# Side-chain replacements in a minibinder against bacterial thymidine kinase

The target was bacterial thymidine kinase: MKKGRLDVISGPMFSGKSAELIRRLTIQNIAQKKIVVFKHGIDTRFGRPEDISSRNGHYLSAIPVKQVSDIYEHLDSSQGGPGFENLDLVGIDEIQFFDKDELIELCKKLVDEKGISVIACGLDSDYLRVPFETTAHLMALADSVYKSNAVCMKCRDTDAVYTHRLSGGDDRFEVGSDNYEPRCRKCRVSGE

The starting minibinder was: QRTREEEAMEDFVSLAFSWRQLSPEARRINQKLLEMFLRSGDAVFGDPEFQRILRELKRIVRR

The predicted pose of the binder on its target:
């Protein structure tokens, strides 16, 4: 009987979360697992996005999606996807941006009903150290959790857990990595 | 402000997820970077040779 598992990779910005996701996906590809990868949003830094089924590409090619229903559509065999019976592993990056209840439901369906493993990767908390609800809830449901640390950019210790905002704004998360740096508890600006 | 190591890591991740958008030449270079990462882990991002190859890949992709 096929069994799935849910694993979560979390941590602050610049903690190497996505590199750890890539490492795990590659190990499973070497083990000949059938893999699909999704990433919230659009990344246009290198090349142009194309709407091509993951079955026709490299196992690491991430399918950009804006919401959980897009993931269901890409997996659906009637829409050209692999179908649930020919899939071993789903990677999902930037999980903090998906709706909490919808992503939890998808993960339960994949893992518990279809026996498809999920590796979910994303930010654990915002710059005020308030947890992202989606990440926190998935961590509670996971079979394993890997919490990455970054290097503190002020003191260079290897225990940075804060995504520190360099310049102000009222939004919970500003687009772009240039406005943030990792900080440890000692070097955090707000609070202590 | 990102270090060269942090920038290399972010660029590597973005390129690793972008295989469908890469030319055959870029894919070959991206495969080499992936193999270096698998051998050396996160230490690779501070490796000058890795960083040099990554810069070459970025130049090719942005042409």
């Amino acid at each position: 009987m096929k069994k799935g598992r849910l694993d979560v990779i979390s941590g602050p910005m610049f903690s190497g979360k996505s590199a750890e996701l890539i490492r795990r996906l590659t190990i499973q590809n070497i083990a000949q697992k059938k893999i699909v990868v999704f990433k919230h949003g659009i990344d246009t830094r290198f090349g142009r996005p194309e709407d091509i089924s993951s079955r026709n590409g490299h196992y690491l090619s991430a399918i950009p999606v804006k919401q959980v229903s897009d993931i269901y559509e890409h997996l659906d065999s009637s829409q050209g996807g692999p179908g649930f019976e020919n899939l071993d592993l789903v990677g999902i990056d930037e999980i903090q941006f998906f709706d909490k209840d919808e992503l939890i439901e998808l993960c339960k369906k994949l893992v518990d009903e279809k026996g498809i493993s999920v590796i979910a990767c994303g930010l654990d908390s915002d710059y005020l150290r308030v947890p992202f609800e989606t990440t926190a809830h998935l961590m509670a449901l996971a079979d394993s959790v890997y919490k990455s640390n970054a290097v503190c950019m002020k003191c260079r210790d290897t225990d940075a857990v804060y995504t520190h905002r360099l310049s102000g704004g009222d939004d919970r998360f500003e687009v772009g990595s240039d406005n943030y740096e990792p900080r440890c508890r000692k070097c955090r600006v707000s609070g202590e | 402000q990102r270090t060269r190591e942090e920038e290399a890591m972010e660029d590597f991740v973005s390129l690793a997820f972008s295989w469908r958008q890469l030319s055959p030449e870029a894919r070959r270079i991206n495969q080499k970077l992936l193999e270096m990462f698998l051998r050396s882990g996160d230490a690779v991002f501070g490796d000058p040779e890795f960083q040099r190859i990554l810069r070459e890949l970025k130049r090719i992709v942005r042409r």

All structures and binding outcomes described here were predicted by computation, and none was measured in an experiment.

## The ends of helix 1 and their surroundings

In the first step, swapping in R2M/E10L/S14A left a far weaker predicted binder, with no reliable placement on the target. On binder helix 1, R2 had formed a salt bridge with target D178, E10 had rested against target F14, and S14 had hydrogen-bonded to target D43. Nonpolar side chains could supply neither polar interaction, which may have contributed.

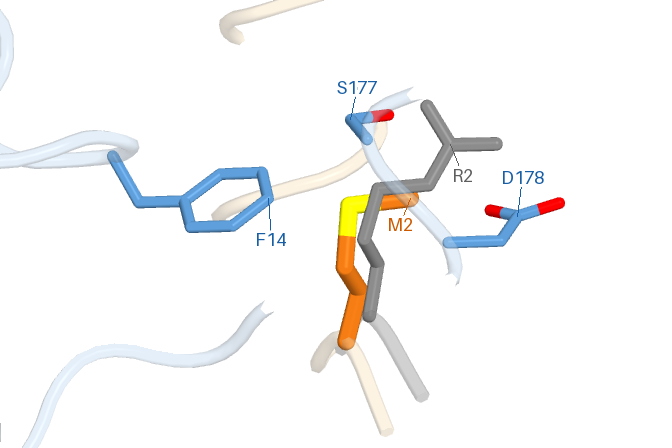
R2M is overlaid on the earlier pose near target F14, S177 and D178, with the old side chain gray, the new one orange and target residues blue. These views use one predicted model apiece and draw its polar contacts as dashes; a bond that most other predictions lack is treated as absent in the text.

Next, W19S/F37Y was examined, and predicted binding was greatly diminished. Binder W19 had contacted target H58 and L60, while F37, on helix 2, had lain against target A19 and R23. Either the lost indole or the added hydroxyl could have mattered, but the new geometry was too uncertain to tell.

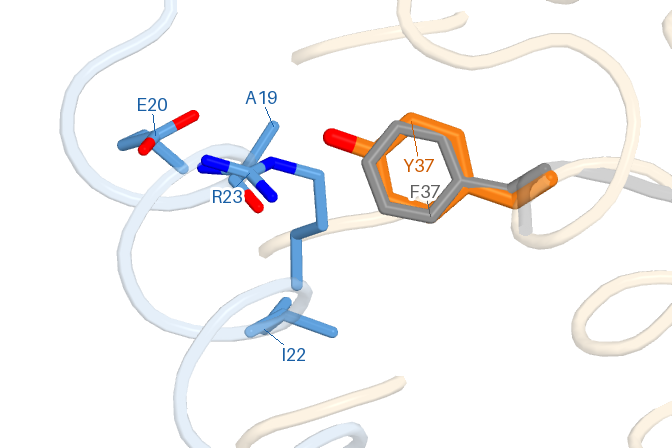
F37Y is overlaid on the earlier pose beside target A19, I22 and R23.

Owing to R2K/E10R, the modelled complex weakened sharply and lacked a dependable arrangement. Lysine kept a positive charge where binder R2 had been close to target R45, and E10R added another, plausibly increasing repulsion.

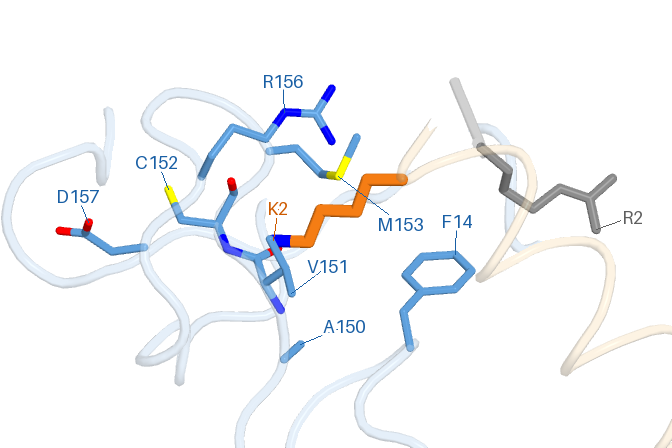
R2K is superimposed on the earlier pose near target F14, M153 and R156.

Swapping in R2L/Q21S gave a stronger predicted binder, which displaced the starting design as the incumbent. Binder L2 kept the contact with target F14, giving up both the salt bridge to D178 and the like-charge approach to R45. Binder position 21 only grazed the target before and after. Leucine probably suited the aromatic neighbour, although neither replacement was tested alone, and the similarly nonpolar M2 had fared badly in different company.

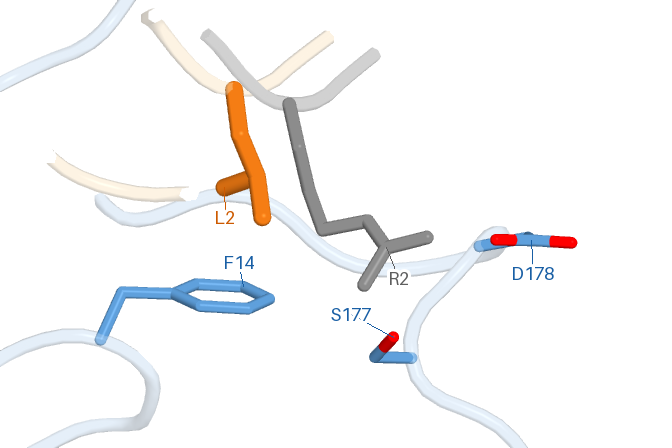
R2L is shown with target F14, S177 and D178.

## The phenylalanines facing the target helix

When E35L/F37Y was examined, computed binding fell far below the incumbent's, and no trustworthy pose emerged. Binder E35 had made no lasting target contact. Suspicion therefore fell on the recurring tyrosine, whose hydroxyl may have fitted poorly beside target A19.

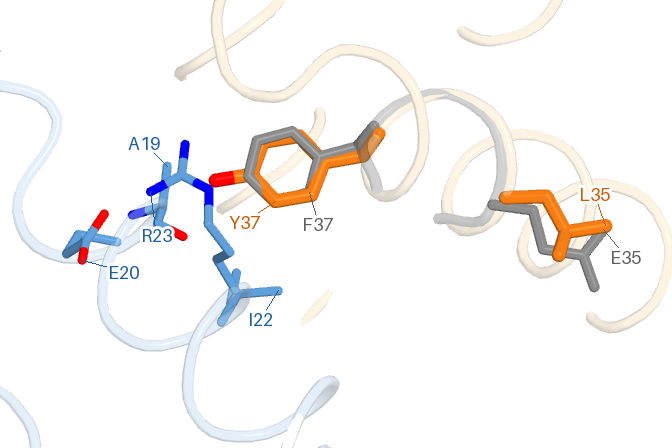
E35L/F37Y is overlaid on the earlier pose with target A19, E20 and R23.

With E10D/S14Y/F17D, the predicted complex became much weaker and poorly defined. The ring of binder F17 had sat among target L21, I22, V37 and A62, a nonpolar site where aspartate would be costly to bury. The changes at binder positions 10 and 14 may have added to that cost.

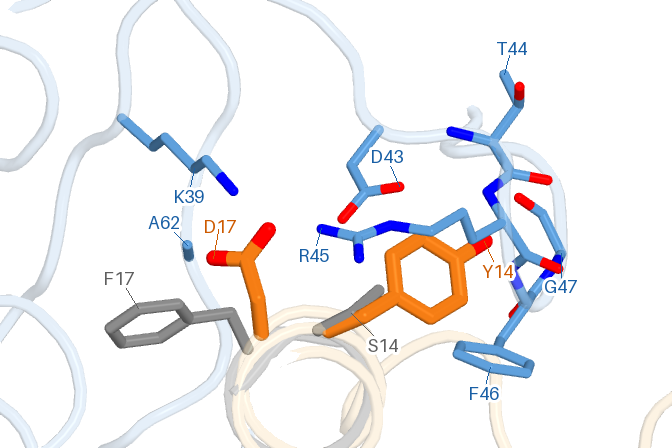
S14Y/F17D is laid onto the earlier pose near target D43, F46 and A62.

Introducing F37M/K58L/V61L left a much poorer predicted binder that could not be placed with confidence. It removed the ring facing target A19 and R23 and reshaped both helix 4 residues that had met target F46. Hydrophobicity alone was apparently insufficient across these sites.

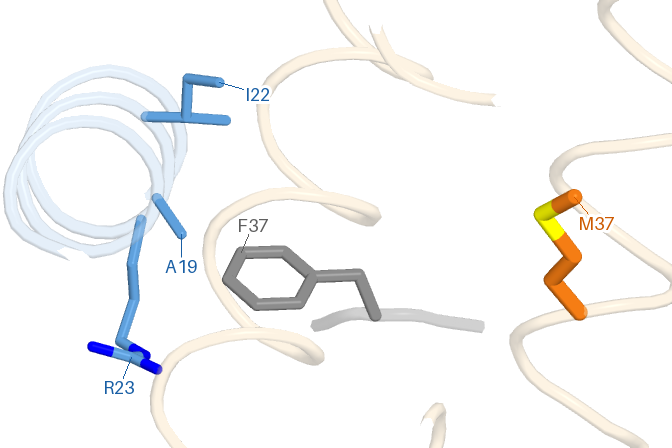
F37M is overlaid on the earlier pose beside target A19, I22 and R23.

The following step examined F17M/R20A, which severely reduced expected binding and left the pose unresolved. Flexible methionine may have filled the site of binder F17 less well than a rigid ring. Alanine also removed the arginine side chain that had lain along target I52 and S61 and hydrogen-bonded to the backbone of S61 and A62.

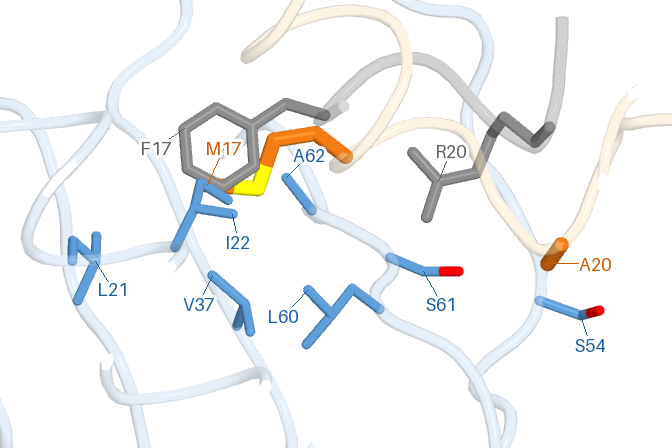
F17M/R20A is shown with target L21, I22, V37, S61 and A62.

## Helix 1 along the target loops

Owing to E6L/W19S/R20G, the modelled complex strengthened, and these replacements joined R2L/Q21S in the incumbent. Binder E6 had only brushed target V151 and M153, whereas L6 nestled against F14, M153 and P182. Binder L2 also reached target M153, and binder L34 moved from target L60 to T26. Meanwhile, binder S19 lost the tryptophan's contact with target H58, and binder G20 retained only a backbone hydrogen bond to target S61. The new nonpolar cluster plausibly outweighed those losses, though the three effects were not separated. The result also suggested that F37Y and F17M had been the more damaging halves of their earlier pairs.

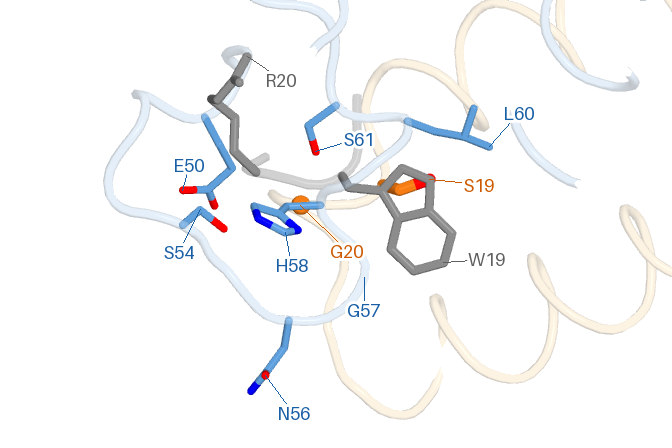
W19S/R20G is shown with target H58, L60 and S61.

Swapping in E10W/G20R/K58Y produced a far weaker predicted binder with no settled pose. Binder E10 had leaned on target F14 and hydrogen-bonded to S177 and, through its own backbone, to R45, while binder K58 had met target F46. Since earlier incumbents had accommodated R20, the two bulky aromatics seemed the likelier cause.

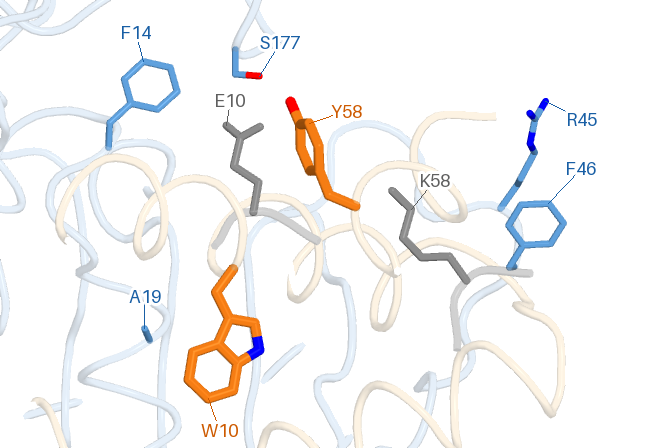
E10W/K58Y is shown with target F14, R45, F46 and S177.

M9V/E10W/S21K was then examined, and computed binding dropped steeply, leaving the geometry uncertain. Valine lacked the reach of binder M9, which had touched target F14 and G16, and tryptophan again displaced the glutamate that bonded to target S177. Binder S21 had only skimmed target R48 and E50, so the lysine's role was unclear.

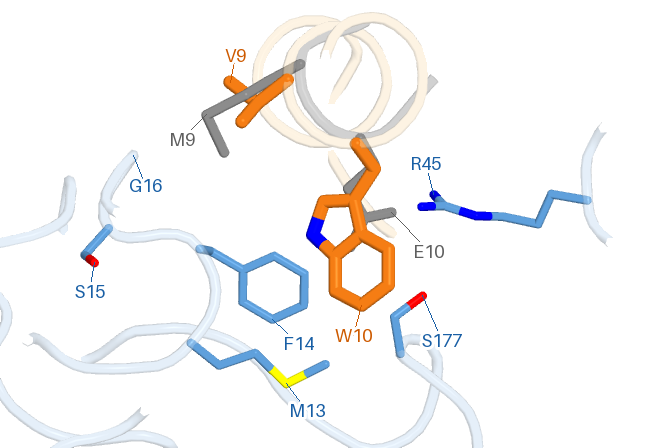
M9V/E10W appears beside target F14, G16, R45 and S177.

As a result of L2H/L6M/S14Y, the predicted complex weakened. Binder H2 kept target V151 and M153 but lost the leucine's contact with R156, while binder M6 kept the same partners as L6. Binder Y14 lay against target D43 and F46 without serine's hydrogen bond. These losses may have outweighed a new contact between binder F17 and target L60.

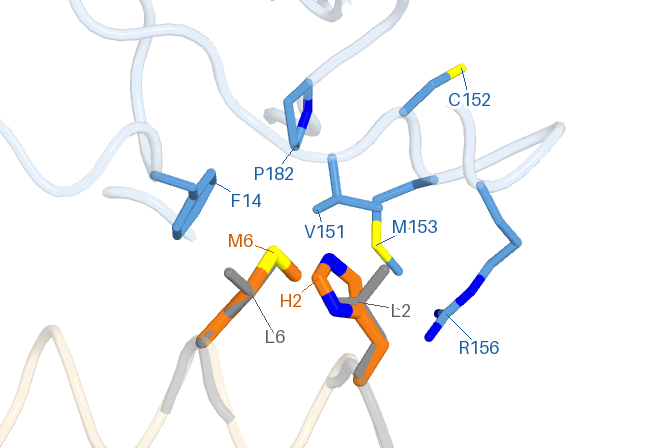
L2H/L6M is shown with target F14, V151, M153, R156 and P182.

## The middle of helix 1 and the neighbouring helices

Introducing V13L/F17W/S18Y left a much weaker predicted binder whose position was indeterminate. Binder V13 had fitted against target S18, A19 and I22, next to the site of binder F17, so enlarging both may have overcrowded this surface. The binder's own S18 had made no consistent contact.

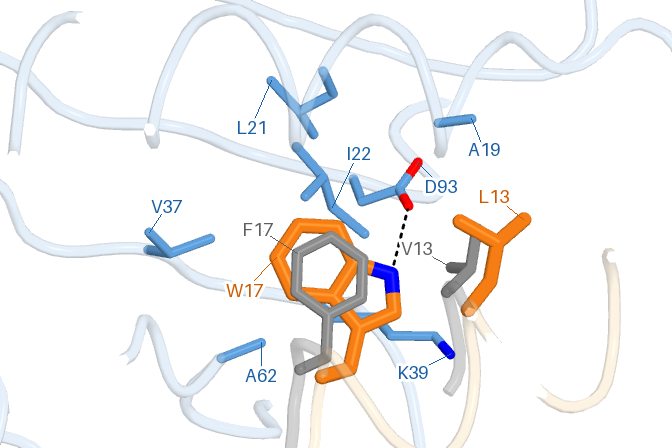
V13L/F17W is shown among target A19, L21, I22, V37 and A62.

When L15I/L34H was examined, expected binding was greatly diminished and no credible pose remained. Binder L15 had contacted target F46, and binder L34 had contacted target T26. Isoleucine's branching near the backbone or histidine's polar ring could have disturbed that packing.

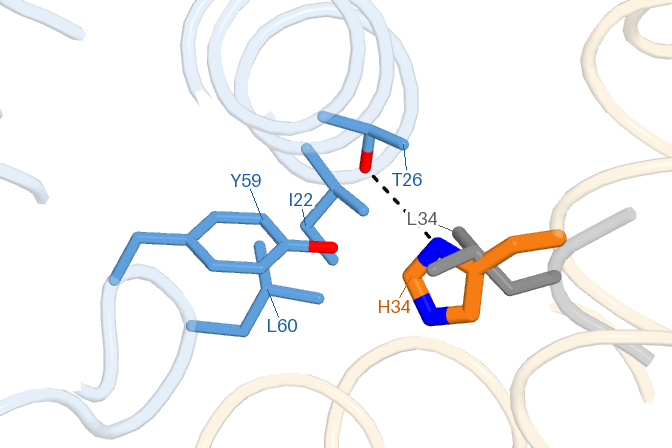
L34H appears with target I22, T26, Y59 and L60.

Owing to S14A/G20S, the modelled complex weakened. Binder S20 added a hydrogen bond to target S61, while binder A14 stayed against target F46 but lost the bond to D43. Tyrosine had forfeited the same bond, which pointed to a useful role for S14 without isolating it.

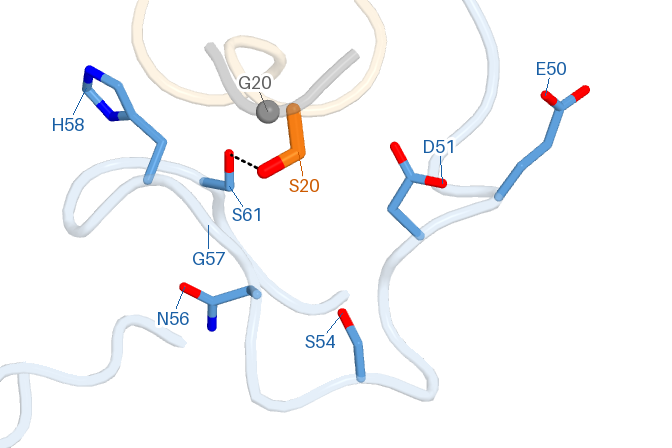
G20S is shown near target S54, H58 and S61.

Swapping in L2W/V13H/S14Y gave a far poorer predicted binder, without a reliable structure. Histidine put a larger, polar ring where valine had met target A19 and I22, and the serine that bonded to target D43 was again removed. Tryptophan may also have been too bulky beside target V151 and M153.

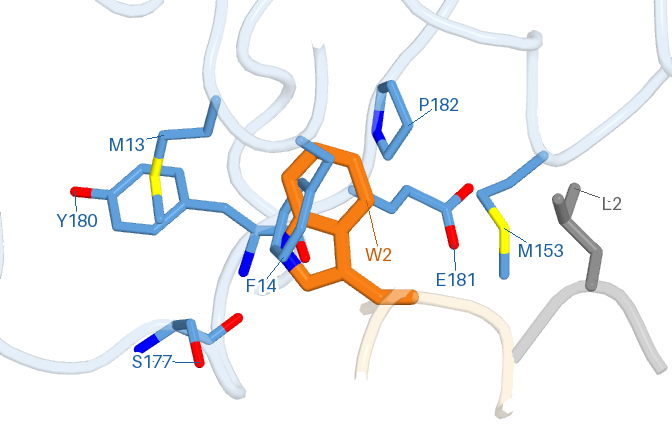
L2W is overlaid on the earlier pose near target F14, M153 and P182.

L6D/L15V/F37N was examined next, and computed binding was heavily reduced. The pose shifted, leaving binder D6 and V15 without steady contacts and N37 only grazing target A19. Binder L2 also lost target V151 and M153, and binder E10 lost target F14. Charged, shorter or polar side chains had probably undermined three packing sites at once.

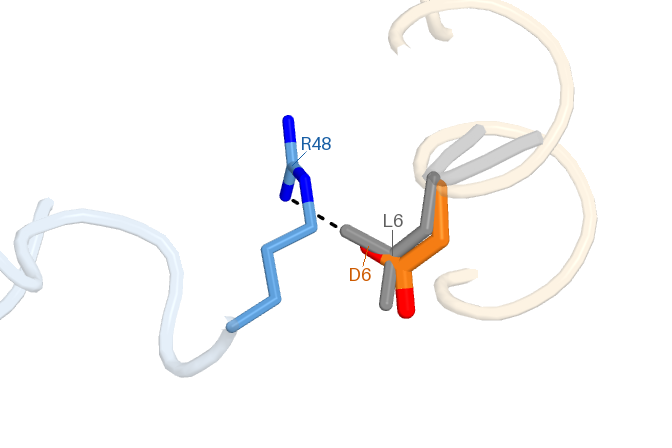
L6D is shown with target R48, the old binder being laid onto the new pose.

With R27F/F45L/V61F, the predicted complex weakened greatly and had no well-defined arrangement. Binder R27 had lightly touched target N56 and G57, binder F45 on helix 3 had covered target A19, and binder V61 had adjoined target F46. These contacts did not reveal which replacement was responsible.

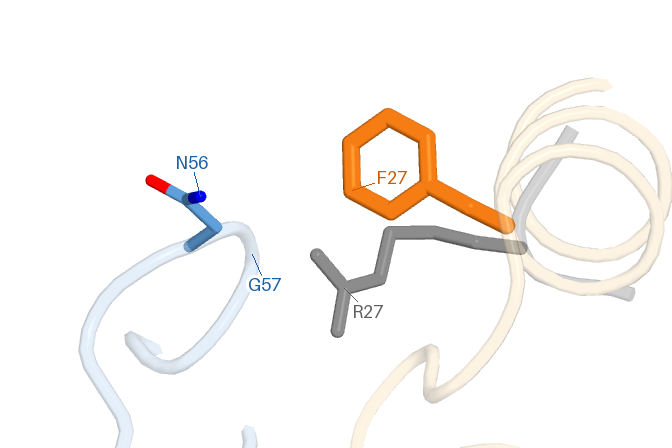
R27F is overlaid on the earlier pose beside target N56 and G57.

## The interface as a whole

The best design carried R2L/E6L/W19S/R20G/Q21S and was predicted to bind far better than the starting design.

Its sequence was: QLTRELEAMEDFVSLAFSSGSLSPEARRINQKLLEMFLRSGDAVFGDPEFQRILRELKRIVRR

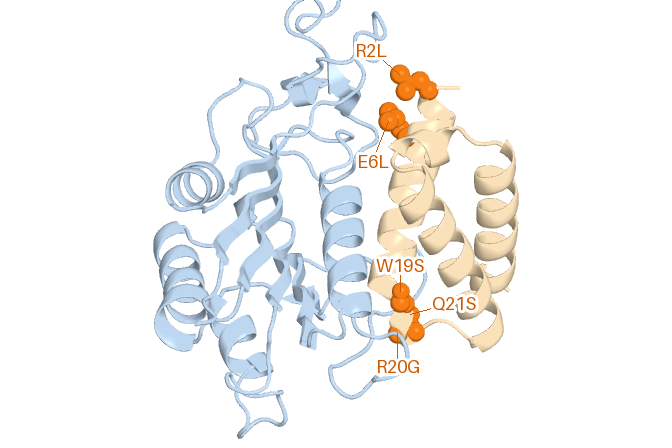
The whole final complex is shown with the target pale blue, the binder pale orange and side chains that differ from the start as orange spheres.

The predictions favored leucines at binder positions 2 and 6, against the nonpolar patch of target F14, V151, M153 and P182, with binder M9 and E10 alongside. They favored keeping a compact V13 and an aromatic F17 around target I22, flanked by binder F12 and A16. Binder L34, F37, L38 and F45 covered target A19, R23 and T26, while binder D11, L15, K58 and V61 surrounded target F46. The preferred polar side chains were binder S14 and E10, which hydrogen-bonded to target D43 and S177 respectively. Small residues sufficed at binder positions 19 to 21.

Because replacements always came in groups, the cautions remained inferences. The predictions disfavored designs with charged or polar residues at binder positions 6, 13, 17 and 37, with bulky rings at 10 and 14, or with even conservative substitutes for F17 and F37.